A binder for this site on L-dopachrome isomerase from Valvatida faces a mixed chemical problem. It must cover aromatic and aliphatic side chains, which favour burial away from water, while accommodating the lysines and glutamines beside them, which need water or polar partners.

The target sequence is: MPVLKIITNIPKGEMASDLELKLSNKLKECITQWKEQYFTIWLLPGQRIIRGRDNSPNAIIELYCCAAFNDTETNRQITRLLIEFSSKELGIAQDRMSVLLYRLKSDCVGLANGTLVSDLVPEHTDLHRLSS

The starting binder, a nanobody numbered sequentially along its chain, is: QVQLQESGGGLVQAGGSLRLTCALSERNEYLNIMGWFRQPPGKEREFVASLDWDDGSTHYTDSVKGRFTISRDNAENTLYLQMNSLKTEDTAVYYCAAAMDLGDPGAEYYAYWGQGTQVTVSS

A model of the two together, with the target as the first chain:
């Protein structure tokens, strides 16, 4: 169950009205094993954040996923894609954004009816791959 | 949590038909991919067919396409494999399995498995 969270000082009124859907499409390119119906896109616009003592446009991008982020080169590609896309969509310079990748344990992610992600995914499966 | 139980296996002459049944103890909305696998004598387990429970889409391995049909009954929580024009090379233990839709239908993505039912096709 991927969760993409973006925390930024860009005001809501400066964002495209369909930004969440665009982010879902981009995240699908990064997390090919999960269908978009399992994605959560979480925007926090207008936040009080600074970067390098400077309050010009900036953002933190957080991506949470189970059974993921175990390959450094794949991680590099995902973070690059997210920064490039978010820079284009938000008008934030790429060097004023960072991506934090969070590996979630599948038995620590709860779903409806008492289902854990560990109930759905074999424990040794890597679910995190880019489209080639 | 989900328990899968196959039935309907047996001995059949080449050219004959069998219908395999897989009873699910419950439906989990996240386990929407159902599959049939088989293990021929002395060989690795191999994919036969899959069905997306939600939209009804199906996929078949080439050697069974046109002869086997995977289907479901929502009311009975039951998966079927209709096997027609059986050949001796279809002899195997047949397993049903359940997975979340994660793209690749390989066996490593299936979280729950039945215990298997023997199908023997005699010449």

All structures and effects here come from comparing computed models, not from measurement. Each candidate is judged against the baseline, the best design so far. Edited residues always belong to the binder.

Problem: Are Asn28→Leu, Asp101→Thr, Leu102→Phe and Tyr109→Phe together favourable for binding? In CDR1, Asn28 hydrogen-bonds to target Thr115. In CDR3, Asp101 forms a salt bridge with target Lys35, Leu102 lies against target Gln33, Trp34 and Leu127, and Tyr109 rests on target Thr125 and Leu127 while hydrogen-bonding to Arg129.

Solution: No, they are predicted to be unfavourable, and no reliable pose emerges. Losing the salt bridge may hurt, but the edits cannot be separated.

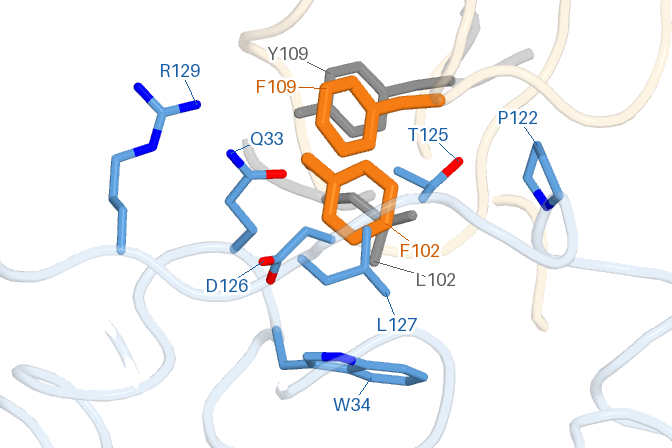
Tyr109→Phe and Leu102→Phe near target Gln33, Trp34 and Leu127, with old side chains gray, new ones orange and target residues blue. Each close-up shows one of several predicted models, with close polar atoms joined by dashes; only those that persist from model to model count as bonds in the text.

Problem: How does Asn28→Thr rate alone? The asparagine hydrogen-bonds to target Thr115.

Solution: Harmful to predicted binding, most likely. The placement becomes uncertain, perhaps because the shorter threonine cannot reach that partner in this baseline.

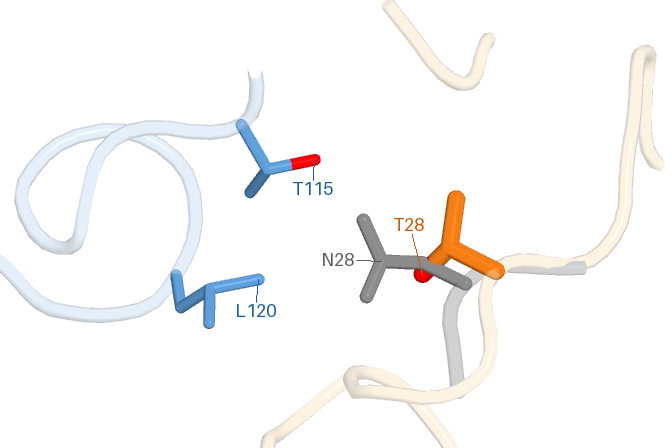
Asn28→Thr with target Thr115 and Leu120.

Problem: Is Glu29→Pro predicted to strengthen or weaken binding? This CDR1 glutamate only grazes target Ala112.

Solution: It is predicted to weaken it, leaving no dependable pose. So faint a contact explains little, but proline restricts the backbone and may distort the loop.

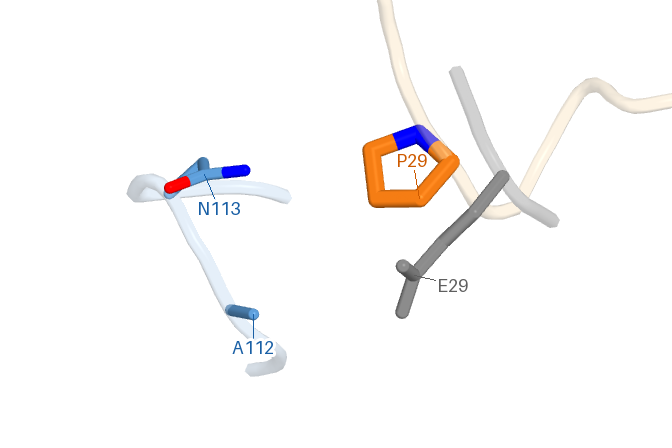
Glu29→Pro with target Ala112 and Asn113.

Problem: Is binding diminished, unchanged or enhanced by Met100→Val? This CDR3 methionine nestles against target Trp34, Tyr38 and Leu120.

Solution: Predicted binding is diminished, and the binder finds no settled position. Valine is hydrophobic too, but probably too short to span this patch.

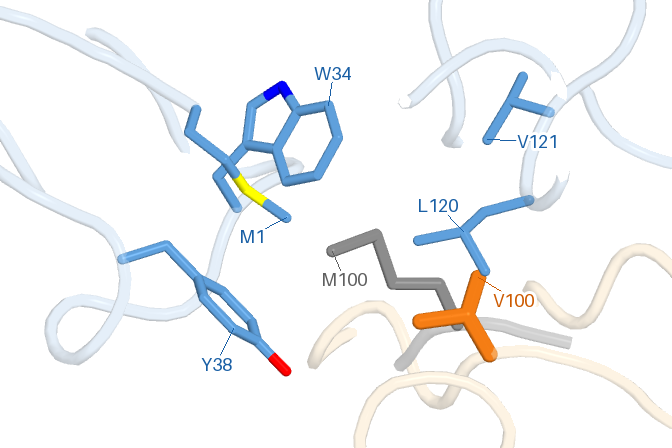
Met100→Val with target Trp34, Tyr38 and Leu120.

Problem: Is the combination of Asp52→Ser, Leu102→Gly, Tyr109→Phe and Ala111→Val favourable? Asp52 in CDR2 has no lasting contact. Leu102 meets target Gln33, Trp34 and Leu127, Tyr109 meets target Thr125, Leu127 and Arg129, and Ala111 sits against target Leu120 and Pro122.

Solution: No, the prediction is unfavourable, with no trustworthy pose. Glycine removes hydrophobic surface and valine may crowd its neighbours, though neither can be singled out.

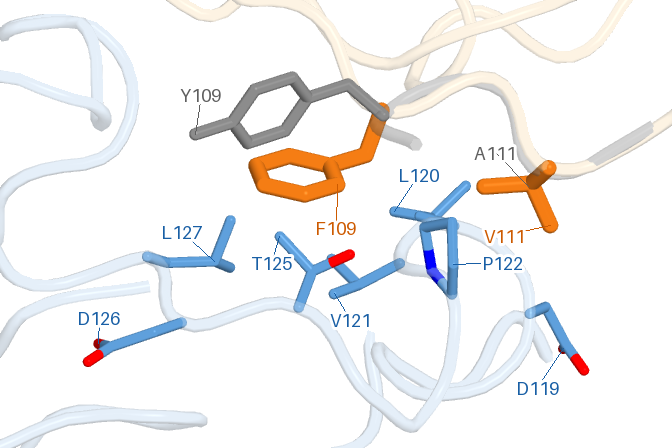
Tyr109→Phe and Ala111→Val laid onto the earlier design's pose, near target Leu120, Pro122 and Thr125.

Problem: How does Tyr109→Phe rate alone? The tyrosine rests on target Thr125 and Leu127 and hydrogen-bonds to Arg129.

Solution: Most likely neutral for predicted binding, so the baseline stays. The ring keeps its packing while the hydrogen bond disappears, suggesting that this bond contributes little.

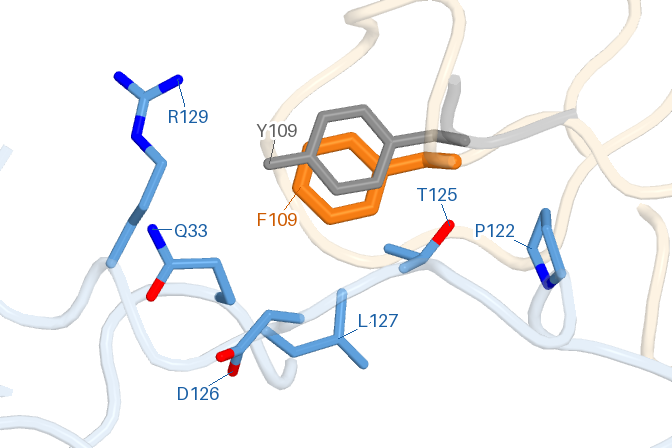
Tyr109→Phe with target Thr125, Leu127 and Arg129.

Problem: Is Tyr30→Ser expected to strengthen or weaken binding? This CDR1 ring lies against target Tyr38, Leu111 and Leu120.

Solution: It is expected to weaken it, and the pose becomes unreliable. Serine retains a hydroxyl but presumably leaves the hydrophobic patch uncovered.

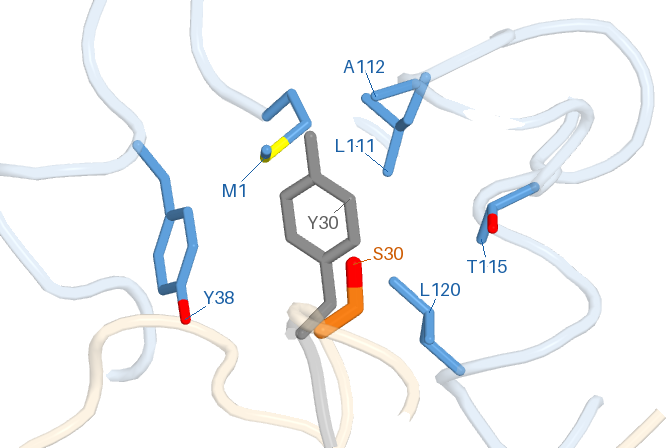
Tyr30→Ser laid onto the earlier design's pose, near target Tyr38, Leu111 and Leu120.

Problem: Does Leu102→Met diminish, preserve or enhance binding? The leucine touches target Gln33, Trp34 and Leu127.

Solution: It diminishes predicted binding, with no clear pose. Hydrophobicity alone seems insufficient, and a flexible chain may fit here less firmly.

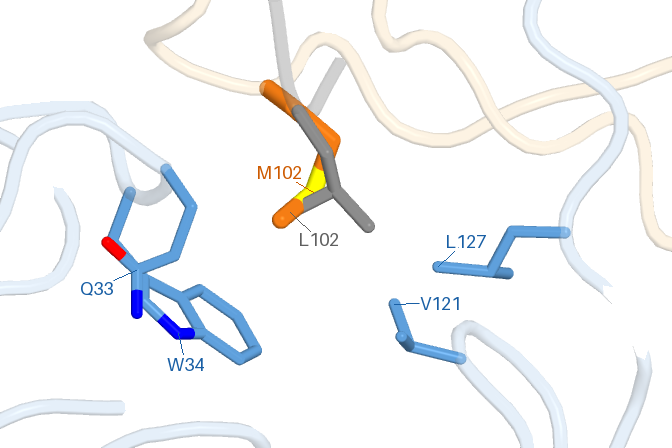
Leu102→Met with target Gln33, Trp34 and Leu127.

Problem: Could Tyr109→Asn be a favourable change? The tyrosine engages target Thr125, Leu127 and Arg129.

Solution: It is predicted to be neither favourable nor harmful, and is not kept. Asn109 merely brushes target Pro122. Binder Ala111 gains contact with target Val121, while binder Asn28 loses its bond to target Thr115. This baseline apparently manages without a ring at 109.

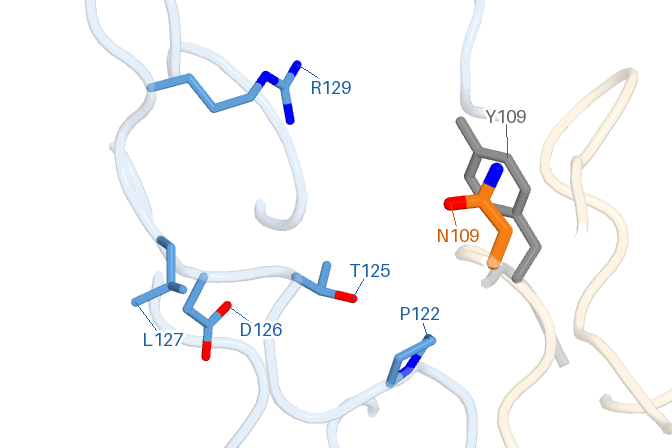
Tyr109→Asn with target Pro122, Thr125 and Leu127.

Problem: How do Asn28→Thr, Leu102→Phe, Gly103→Asp and Tyr109→Phe rate together? On the target, Asn28 bonds to Thr115, Leu102 meets Gln33, Trp34 and Leu127, Gly103 in CDR3 skims Gln33, and Tyr109 engages Thr125, Leu127 and Arg129.

Solution: Highly beneficial in the prediction, and this candidate becomes the baseline. Phe102 lies against target Gln33, Trp34 and Val121. Asp103 forms a salt bridge with target Lys28 and a backbone-to-backbone hydrogen bond with Gln33. Thr28 only grazes target Leu120, and Phe109 retains target Thr125.

Elsewhere, binder Asp52 pairs with target Lys35, and binder Tyr30 hydrogen-bonds to the backbone of target Ala112. Binder Met100 trades target Tyr38 for Val121, and binder Ala111 leaves target Leu120.

Since the edits at 28 and 109 do not help alone, the ring at 102 and the charge at 103 are plausible sources of the gain. Neither is isolated, and Phe102 also appears in the unfavourable first candidate.

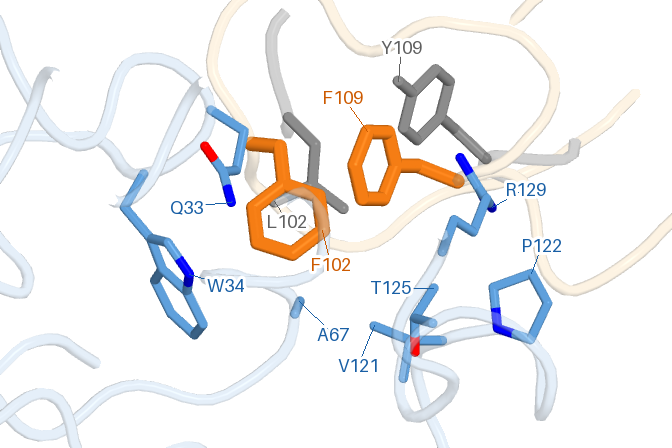
Tyr109→Phe and Leu102→Phe with target Gln33, Trp34, Val121 and Thr125.

Problem: Is Phe102→Tyr predicted to strengthen or weaken binding? The phenylalanine contacts target Gln33, Trp34 and Val121.

Solution: It is predicted to weaken it greatly, and no convincing pose remains. The added hydroxyl may lack room or be buried without a partner.

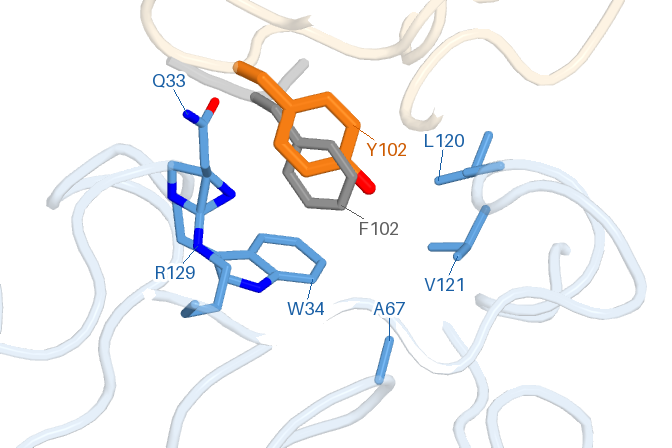
Phe102→Tyr with target Gln33, Trp34, Ala67 and Val121.

Problem: Is binding diminished, maintained or enhanced by Ala111→Thr? This CDR3 alanine now sits against target Val121 and Pro122.

Solution: Predicted binding is sharply diminished, and the placement is uncertain. A larger, branched side chain probably crowds this close nonpolar contact.

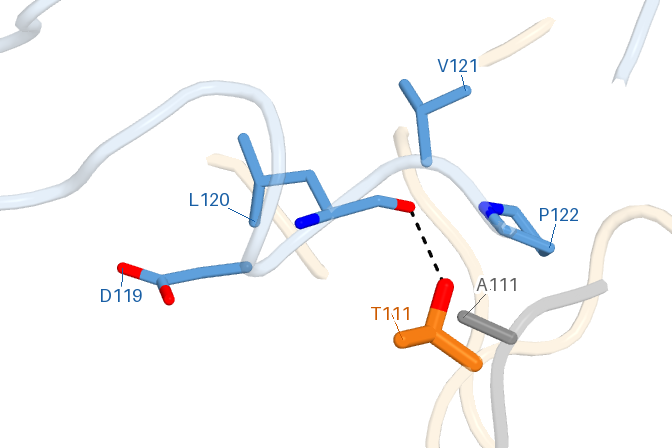
Ala111→Thr with target Val121 and Pro122.

Problem: Is Tyr112→Phe a favourable change? This CDR3 tyrosine hydrogen-bonds to the backbone of target Asp119.

Solution: Yes, it is predicted to be favourable and joins the baseline. Phe112 gives up the bond and lightly touches target Asp119 and Leu120. Binder Tyr30 gains packing against target Ala112, while binder Phe109 loosens from target Thr125. Dropping the hydroxyl may let the loops settle better, though the contacts do not establish this.

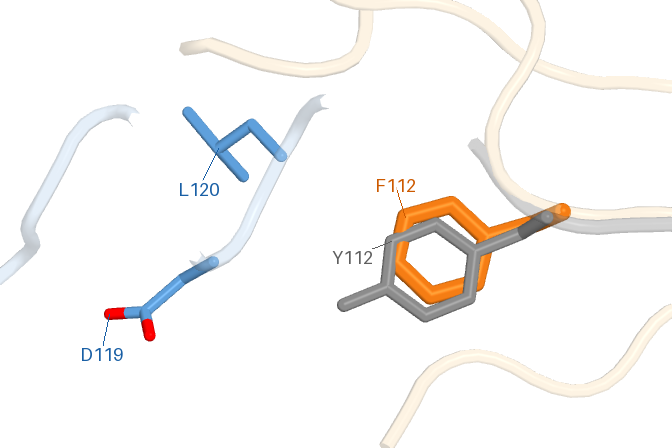
Tyr112→Phe with target Asp119 and Leu120.

Problem: How does Met34→Phe rate? This CDR1 methionine makes no persistent contact with the target.

Solution: Beneficial to predicted binding, most likely, and it is carried forward. Phe34 also stays clear of the target, and binder Leu31 eases away from target Leu120. The contacts do not explain the gain, which might come from better support of the loops within the nanobody.

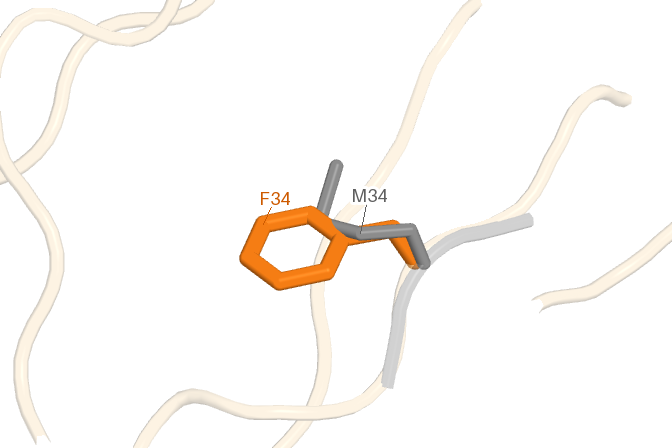
Met34→Phe, with no target residue close enough to be drawn.

Problem: Are Phe34→Met, Phe102→Leu, Asp103→Gly and Phe109→Tyr together expected to strengthen or weaken binding? Phe34 has no steady contact. On the target, Phe102 now meets Gln33, Trp34, Ala67 and Val121, Asp103 bonds to Lys28 and Gln33, and Phe109 skims Leu120, Pro122 and Thr125.

Solution: They are expected to weaken it greatly, with no reliable pose. These reversions remove the ring at 102 and the salt bridge at 103, consistent with their proposed roles, but also undo the helpful Phe34.

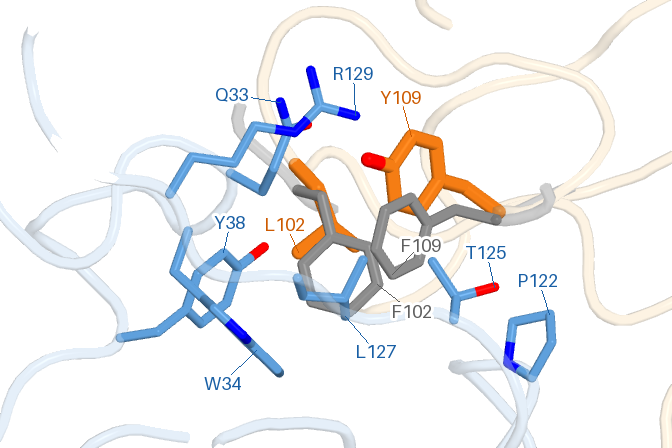
Phe102→Leu and Phe109→Tyr with target Gln33, Trp34, Pro122 and Thr125.

Problem: Do Leu31→Val, Phe102→Tyr, Tyr110→Phe and Phe112→Pro diminish, preserve or enhance binding? Leu31 in CDR1 grazes target Leu120, and Tyr110 in CDR3 grazes target Pro122. Phe102 meets target Gln33, Trp34, Ala67 and Val121, while Phe112 now rests on target Leu120.

Solution: Predicted binding is severely diminished, and the pose is unresolved. Tyr102 is damaging alone in an earlier baseline and could suffice here, so little can be said of the others.

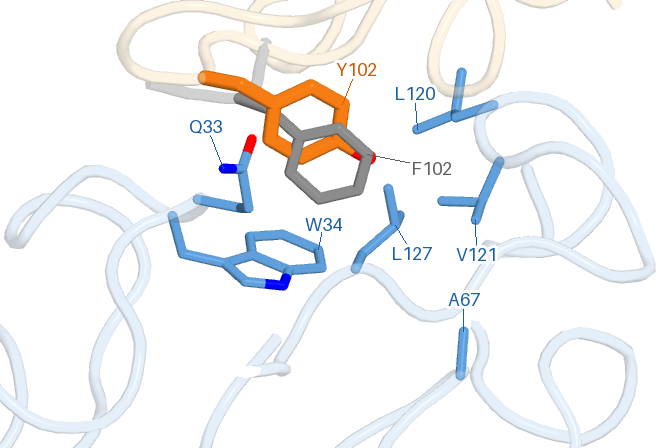
Phe102→Tyr with target Gln33, Trp34, Ala67 and Val121.

Problem: Would Phe109→Ser be favourable? The ring only lightly touches target Leu120, Pro122 and Thr125.

Solution: No, it is predicted to be strongly unfavourable, leaving no credible pose. Such light contacts do not explain this, and the starting design tolerates asparagine here. The ring may have come to support CDR3 in the newer baseline.

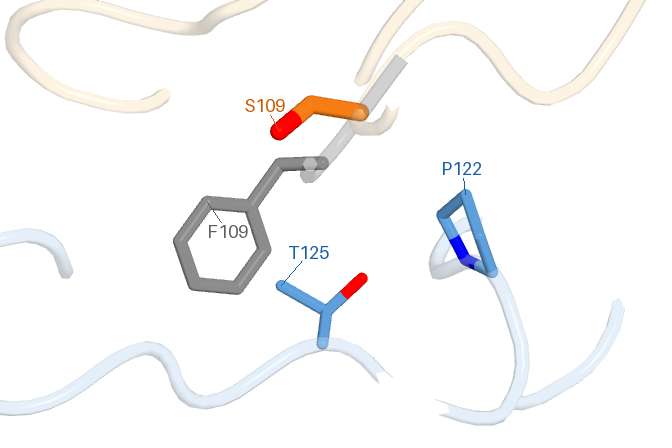
Phe109→Ser with target Pro122 and Thr125.

Problem: How does Phe102→Glu rate? The ring is set among target Gln33, Trp34, Ala67 and Val121.

Solution: Very harmful to predicted binding, most likely, and the binder has no settled placement. Glutamate presumably forfeits the ring's packing and brings a charge into largely nonpolar surroundings.

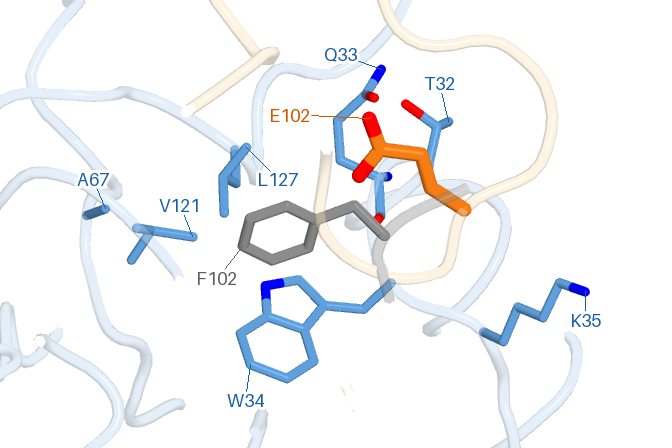
Phe102→Glu with target Gln33, Trp34, Ala67 and Val121.

The best design overall is the baseline reached with Met34→Phe, which also carries Asn28→Thr, Leu102→Phe, Gly103→Asp, Tyr109→Phe and Tyr112→Phe. It is predicted to bind far better than the start, with a confidently modelled interface.

Its sequence is: QVQLQESGGGLVQAGGSLRLTCALSERTEYLNIFGWFRQPPGKEREFVASLDWDDGSTHYTDSVKGRFTISRDNAENTLYLQMNSLKTEDTAVYYCAAAMDFDDPGAEFYAFWGQGTQVTVSS

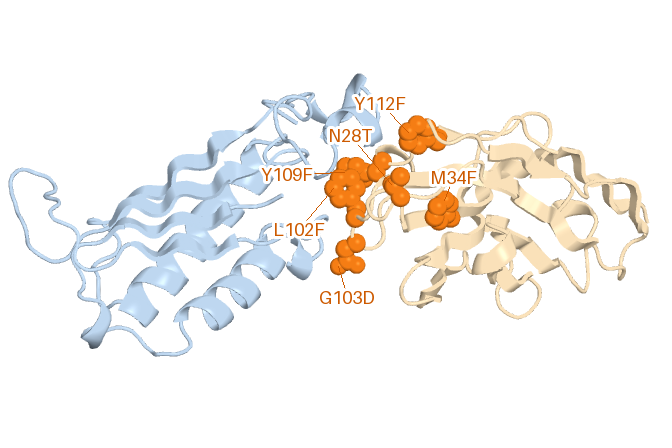
The whole final complex, with the target pale blue, the binder pale orange and side chains that differ from the start as orange spheres.

For this target, the predictions favour a hydrophobic centre built mainly from CDR3. Binder position 100 suits a long nonpolar chain reaching target Trp34, Val117, Leu120 and Val121, and 102 suits phenylalanine against target Trp34, Ala67 and Val121. A small alanine at 111 fits against target Val121 and Pro122, while rings at 30 and 112 cover target Leu120.

Around this centre, the favoured design answers the target's lysines with acids: binder Asp52 and Asp101 pair with Lys35, and binder Asp103 with Lys28. Asp101 also hydrogen-bonds to target Gln37 and Tyr38. Phenylalanines at binder 34 and 109 are worth keeping despite little direct contact.

The predictions discourage proline at binder 29, shrinking 30 or 100, a hydroxyl or charge at 102, threonine at 111, and serine at 109 in the final setting. They give no reason to preserve the tyrosine hydroxyls at 109 and 112, even though both start out making hydrogen bonds.